Q: The target is a helix-turn-helix DNA binding domain protein: MVEPVLFDELTPQQQEAWLHDEALDMAHRWLRGRRQREMLAKMYHHERVYGPRGSRWGYSADPRRILIALLRRDLVIKCDSAVPPPRPGLQLWRLSDMGRRTAKIIVEEKL

The starting minibinder is: MDEMDRLVENDVPAEELDEVIEGFEAHLDWLERNPGGSPWVIVKNPRSRPLRRLQRAYFRWLRRNPGASHAEVIAVVRRLLRLLRRLRRRLRQ

In silico complex, binder last:
């Protein structure tokens, strides 16, 4: 007989293992497009240099389409700027937690 | 729903299907016994990779649907079980 448990009752180590396995599955199985991988890697490197603030990634049609695909997978989130955006209508984007975990795997494994 | 549907149809091998069904039956039973309880439920120490993948897909659905009611969560799990049981019937023909 299998026994269910709440995620919140797992130890922090078990919770991290669960989230890491999700990121591995995303990086290796579900995120197959080269341009999507490149965008995550770029956002990951940018975040490591400049911190977790949002950035202008989708100001033209091609990056915007890629960001929308990543948004559907919950790998990026839209940011509200603490200051007015540089131009009206520019959307700021940053990595979600799962996006960061997935991007780290992509970069470290050179996928 | 699309991700979970795809996993049912493509990623559950016949030899693991009974374990996957049993896992989500335990999930559903727990949800039904715990009205108002957290929907963030997993099978403790799942051995089946398809079961772990479906549980992760279910968690992704929860994240995308943070306003889902307890009844809506039960409906999703019931739908998953119907798909899995239908697959099992097909494979046994």

Where do they meet?

A: Binder Trp40, Ile42 and Lys44 form backbone hydrogen bonds with target Phe7, Val5 and Glu3, along a short target strand and its flanks. The binder's third helix covers target Trp18 and reaches the acidic Asp21, Glu22 and Asp25, while its first helix touches target Trp30. These structures and all binding effects, however plausible, are computed rather than measured.

Q: In the first round, is the binder with p.Ile42Trp, p.Arg53Tyr and p.Arg56His a gain or a loss?

A: A large predicted loss, so the start remains the incumbent. Binder Ile42 lies against target Val5, Leu10 and Trp18, while the arginines meet the acidic helix. The variant cannot be placed reliably, and no single mutation can be blamed.

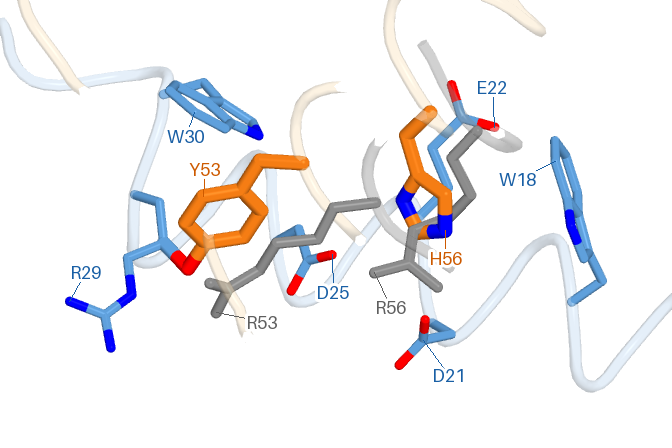
Binder p.Arg56His and p.Arg53Tyr near target Trp18, Glu22 and Asp25, with old side chains gray, new ones orange and target residues blue. Each close-up shows one of several predicted models, with close polar atoms joined by dashes; the discussion ignores those that don't recur across predictions.

Q: Can p.Val41Asp out-bind the incumbent?

A: No, it is predicted to fall far short, with no dependable binding mode. Val41, in the binder's strand, rests on target Pro4. A charge is probably costly beside that nonpolar ring.

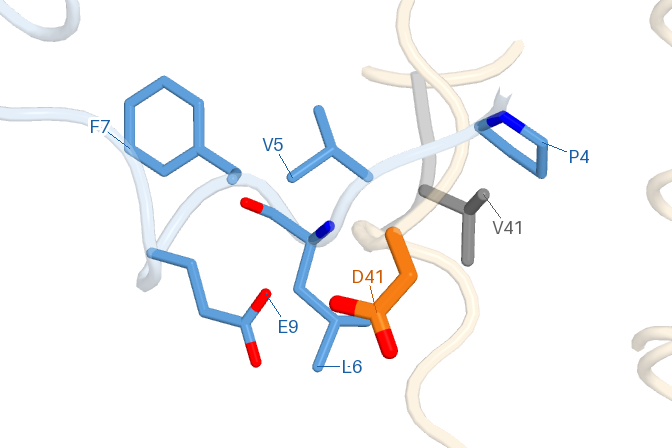
Binder p.Val41Asp, overlaid on the earlier pose, near target Pro4, Val5 and Leu6.

Q: What happens with p.Val43Ile, p.Arg53Asn and p.Arg63His?

A: Predicted binding gets much weaker. In the incumbent, Val43 touches target Val2, and the two arginines form salt bridges with target Asp25 and Glu22. The new complex is too uncertain to show which change matters.

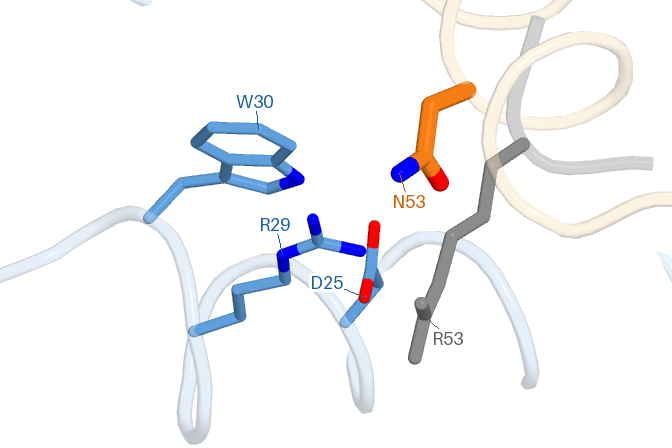
Binder p.Arg53Asn near target Asp25, Arg29 and Trp30.

Q: Is p.Val43Ile alone a gain or a loss?

A: A large computed loss, again without a settled pose. Isoleucine adds only a methylene, which suggests little spare room in the strand beside target Val2. This mutation could by itself account for the previous round.

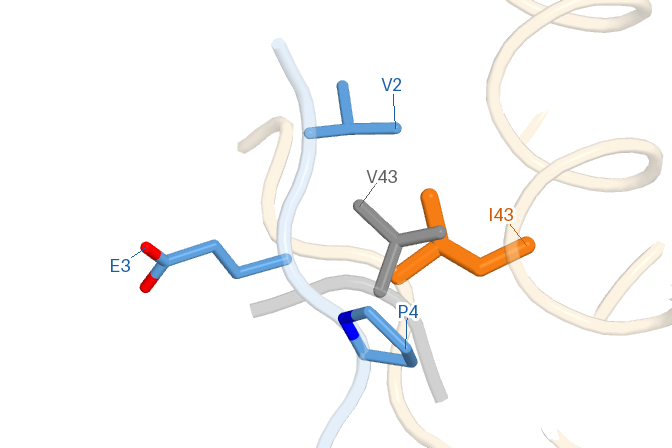
Binder p.Val43Ile, overlaid on the earlier pose, near target Val2, Glu3 and Pro4.

Q: Can p.Trp30Leu with p.Val41Tyr beat the incumbent?

A: No, they roughly tie in the prediction, and neither mutation is kept. In the binder's second helix, Leu30 retains tryptophan's contact with target Pro4 but loses target Leu6. Binder Tyr41 extends beyond target Pro4 to Val5 and Leu6, and binder Ser38 and Ile42 pick up target Leu6 and Phe7, respectively. The gains may offset the loss.

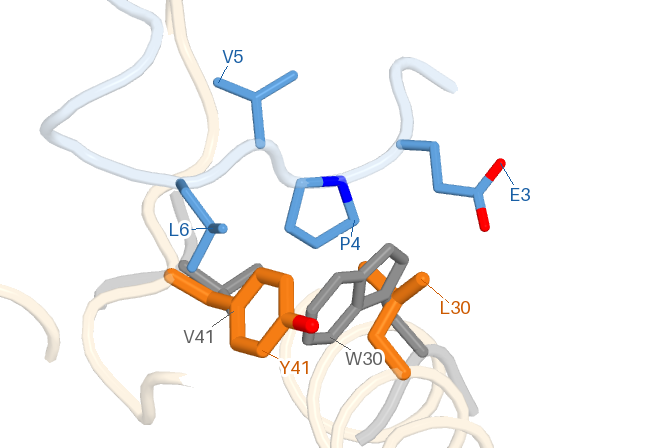
Binder p.Val41Tyr and p.Trp30Leu near target Pro4, Val5 and Leu6.

Q: What happens if we go with p.Trp40Met and p.Arg63His?

A: Modelled binding weakens sharply, and no trustworthy pose emerges. Binder Trp40, in a loop, bonds to target Phe7 through its backbone, which methionine could also do in principle. Histidine, shorter and mostly neutral, probably gives up the salt bridge to target Glu22, but either mutation could be responsible.

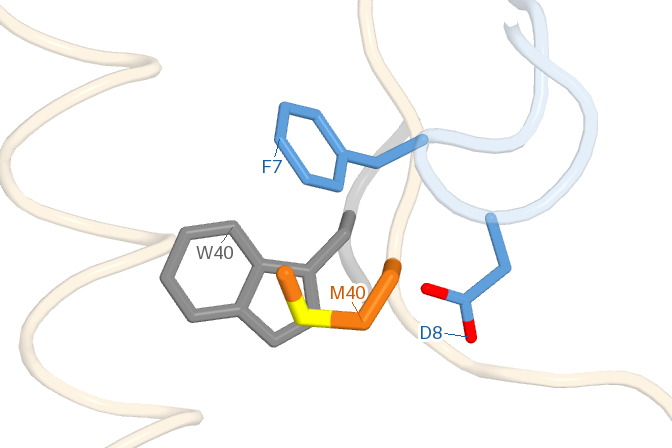
Binder p.Trp40Met near target Phe7 and Asp8.

Q: Would you call p.Asp11Gln with p.Arg64Asp a gain or a loss?

A: A large predicted loss, with the placement unresolved. Binder Asp11 only grazes target Arg29, and binder Arg64 only brushes target Arg72 and Asp74. Such faint contacts do not explain the size of the drop.

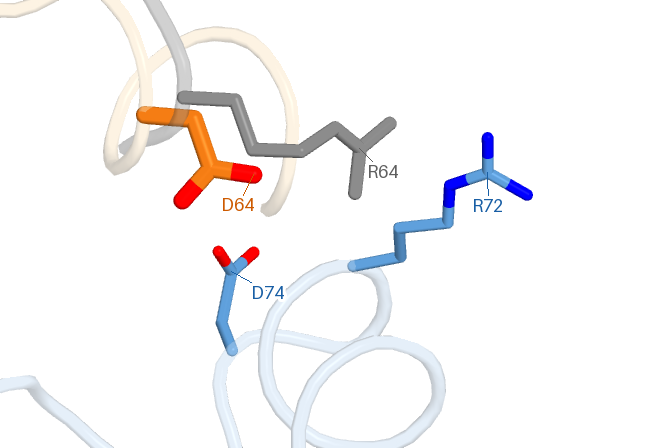
Binder p.Arg64Asp, overlaid on the earlier pose, near target Arg72 and Asp74.

Q: Can p.Asp11Ser with p.Val43Arg out-bind the incumbent?

A: No, it is expected to fall far short, and its contacts cannot be assigned. A long, charged arginine plausibly fits poorly where valine meets target Val2, though removing the loop's acid near target Arg29 may contribute.

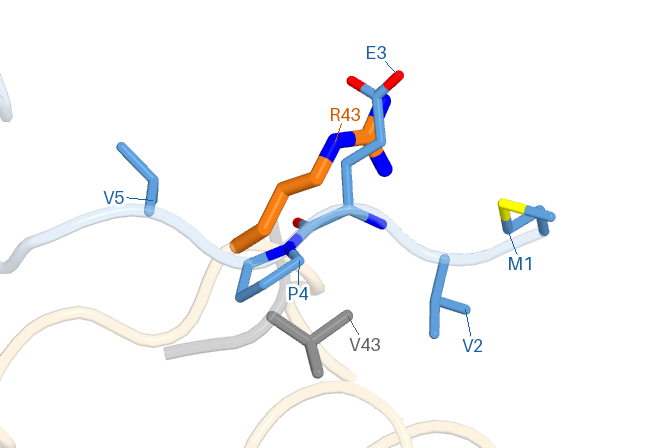
Binder p.Val43Arg, overlaid on the earlier pose, near target Val2, Glu3 and Pro4.

Q: What do p.Leu7Trp and p.Lys44Asn do to binding?

A: It is predicted to get weaker. Binder Leu7 leans on target Trp30, and binder Lys44 shares a backbone bond with target Glu3, but neither replacement holds a lasting contact. Binder Val43 also leaves target Val2, and binder Gln55 leaves target Trp18, suggesting a wider loosening.

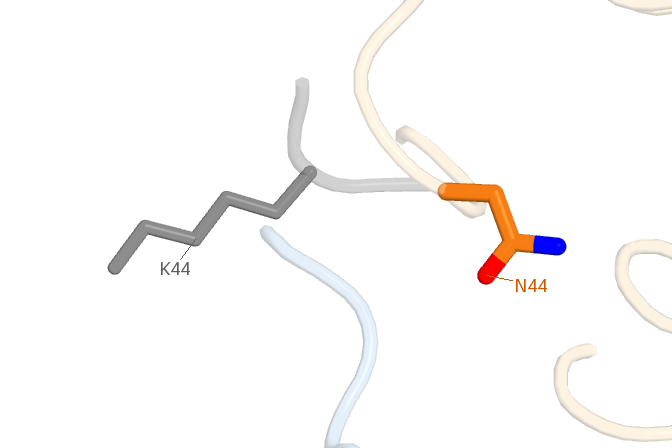
Binder p.Lys44Asn, with the old binder overlaid on the new pose and no target residue near enough to draw.

Q: Is p.Val43Met a gain or a loss?

A: A large loss by computation, leaving no credible docking. Methionine is nonpolar and flexible, yet like isoleucine it fails to replace valine against target Val2. Compact size seems to matter here.

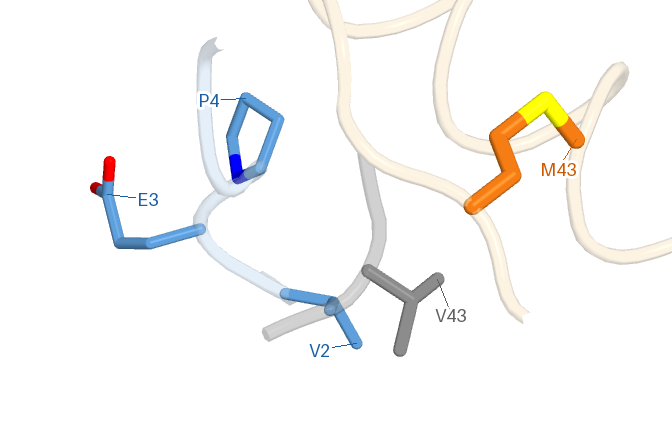
Binder p.Val43Met near target Val2, Glu3 and Pro4.

Q: Can p.Val41Phe outdo the incumbent?

A: No, its predicted binding falls far short. Valine's contact with target Pro4 gives way to no clear arrangement. Bulk alone is an incomplete explanation, since tyrosine is tolerated here alongside p.Trp30Leu. Perhaps a ring needs the room that the smaller binder Leu30 leaves, or tyrosine's hydroxyl matters.

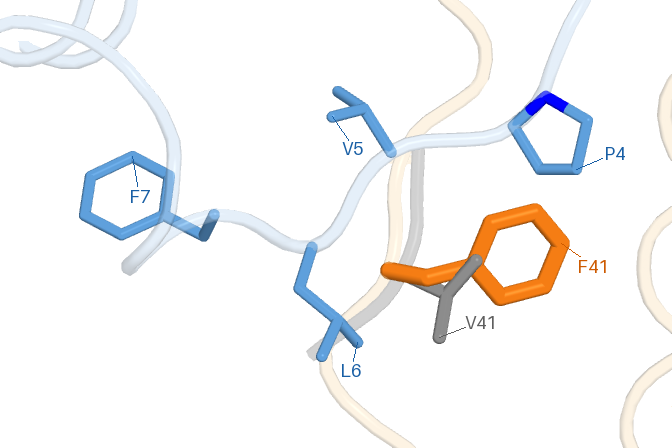
Binder p.Val41Phe near target Pro4, Val5, Leu6 and Phe7.

Q: What happens with p.Phe59Ile and p.Arg64Glu?

A: Computed binding gets much weaker, and the pose is uncertain. Phe59, in the binder's third helix, nestles against target Phe7 and Trp18, and isoleucine may cover those rings poorly. The accompanying mutation again puts an acid near target Asp74, so the causes stay entangled.

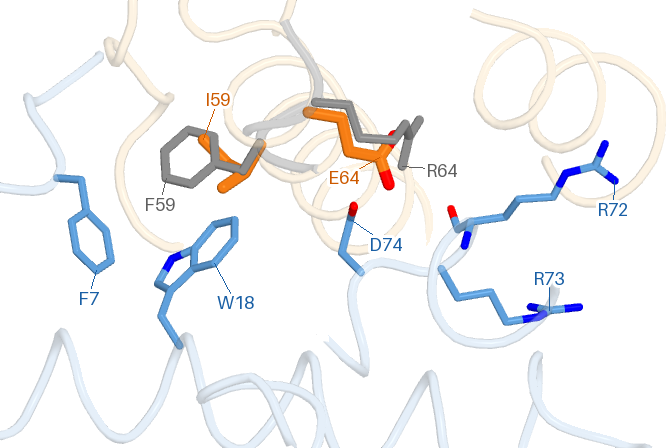
Binder p.Arg64Glu and p.Phe59Ile, overlaid on the earlier pose, near target Phe7, Trp18, Arg72 and Asp74.

Q: Is p.Trp30Tyr with p.Arg53Ala a gain or a loss?

A: A predicted gain, and this variant becomes the incumbent. Binder Tyr30 keeps tryptophan's contacts with target Pro4 and Leu6. Binder Arg53 pairs with target Asp25 but also presses against the positive target Arg29, whereas alanine engages neither. Relieving that repulsion may outweigh losing the salt bridge, though neither mutation is tested alone. Binder Ser38 also gains target Leu6, while binder Val41 loses target Pro4.

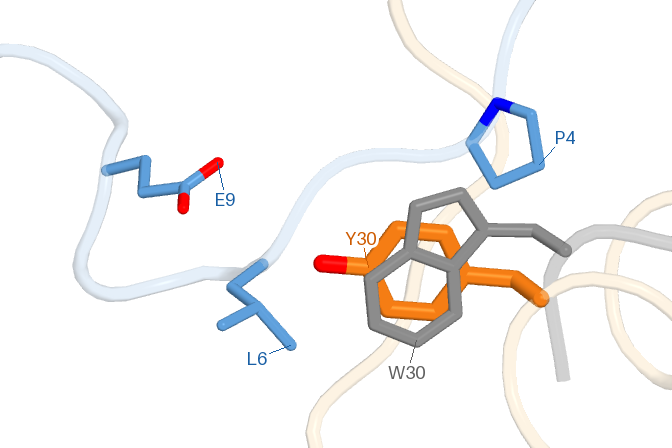
Binder p.Trp30Tyr near target Pro4, Leu6 and Glu9.

Q: Can adding p.Arg56Lys out-bind that incumbent?

A: Yes, it is predicted to, and it is carried forward. Like arginine, binder Lys56 lies against target Trp18 and Glu22 and forms a salt bridge with target Asp21. Binder Arg64 gains contact with target Asp74, but the contacts offer little explanation otherwise.

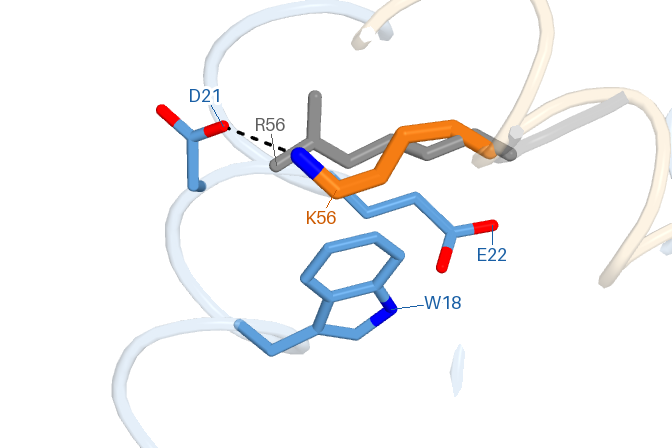
Binder p.Arg56Lys near target Trp18, Asp21 and Glu22.

Q: What happens if we go with p.Leu7Glu and p.Ala26Tyr?

A: Expected binding gets much weaker. Binder Glu7 still touches target Trp30 and binder Tyr26 still touches target Pro4, but binder Asp11 and Tyr30 lose those respective partners. An acid may suit the indole ring poorly, or the new tyrosine may crowd its neighbor on the second helix.

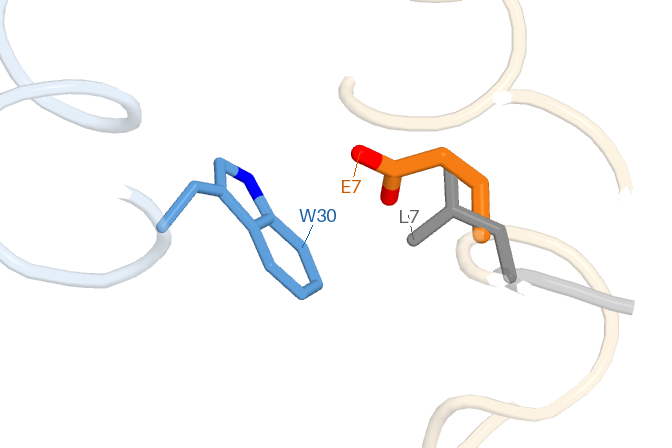
Binder p.Leu7Glu near target Trp30.

Q: Is p.Lys44Glu with p.Gln55Tyr a gain or a loss, in your view?

A: A large predicted loss, with no reliable complex. The incumbent's Lys44 rests on target Val5, and its Gln55 on target Trp18. Glutamate might be repelled by target Glu3, or tyrosine might be too bulky beside the tryptophan.

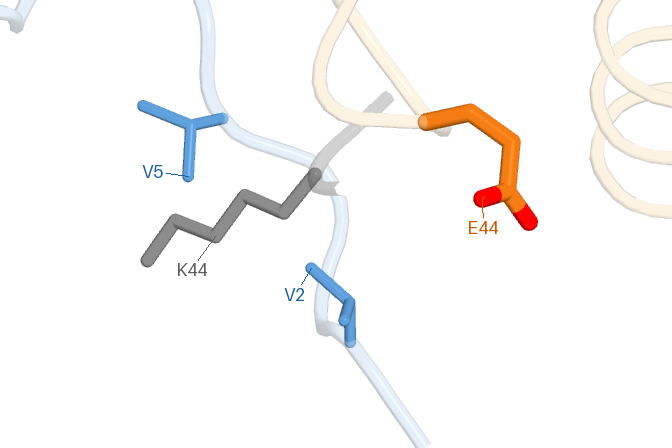
Binder p.Lys44Glu near target Val2 and Val5.

Q: Can p.Leu7Val, p.Leu17Ile and p.Lys56Phe together beat the incumbent?

A: Yes, modelled binding improves, and all three are kept. Binder Phe56 gives up lysine's salt bridge but lies across target Trp18, Asp21, Glu22 and now Asp25. Binder Val7 stays on target Trp30, and binder position 17 has no persistent target contact before or after.

Elsewhere, binder Glu3 gains target Trp30 and a salt bridge with target Arg73, and binder Arg60 trades contact with target Asp74 for a salt bridge with target Asp25. Binder Asp11 leaves target Trp30, and binder Arg49 is no longer near the like-charged target Arg29. Aromatic packing and better charge pairing may both help, but no mutation can be credited alone.

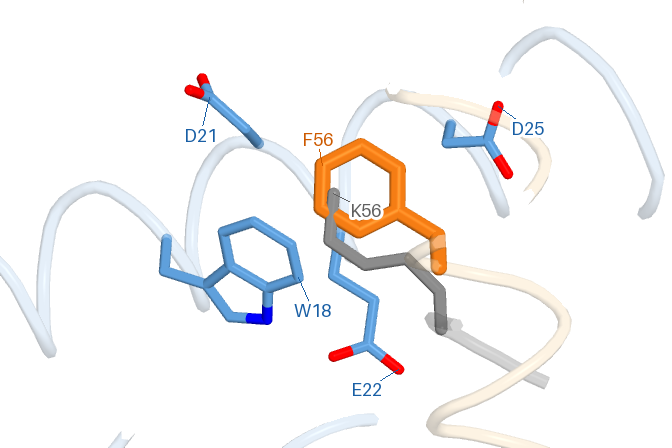
Binder p.Lys56Phe near target Trp18, Asp21, Glu22 and Asp25.

Q: Which design ranks best overall?

A: The one carrying p.Leu7Val, p.Leu17Ile, p.Trp30Tyr, p.Arg53Ala and p.Arg56Phe. It has a confidently modelled interface and is predicted to bind far better than the start: MDEMDRVVENDVPAEEIDEVIEGFEAHLDYLERNPGGSPWVIVKNPRSRPLRALQFAYFRWLRRNPGASHAEVIAVVRRLLRLLRRLRRRLRQ

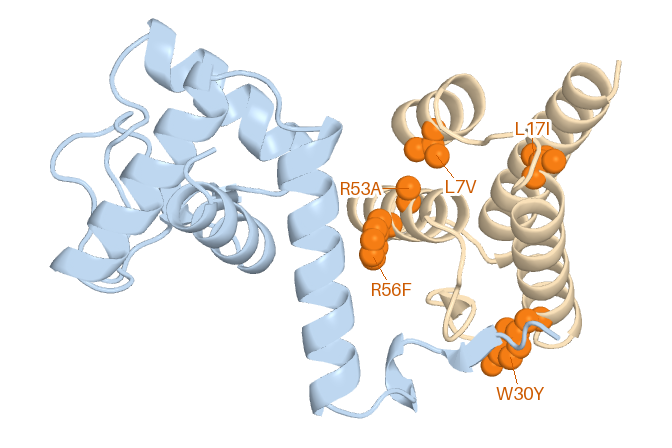
The whole final complex, with the target pale blue, the binder pale orange and side chains that differ from the start as orange spheres.

Q: What does this target want from a binder?

A: The predictions favor backbone pairing of binder positions 40, 42 and 44 with target Phe7, Val5 and Glu3. Around that strand, they favor compact valines at binder positions 41 and 43, with binder Ala26 and Tyr30 covering target Pro4.

On the third helix, they favor binder Phe56 and Phe59 against target Trp18, binder Arg60 and Arg63 facing the target's acids, and alanine at binder position 53, near target Arg29. On the first helix, a modest nonpolar residue at binder position 7 meets target Trp30, and binder Glu3 pairs with target Arg73. Much of this rests on combined mutations or modelled contacts alone.

The clearest things to avoid are larger side chains at binder position 43, and aspartate or phenylalanine introduced alone at 41. Variants with histidine at 63, an acid at 64, or replacements at 11 or 44 are also predicted to fare poorly, although those changes never appear in isolation.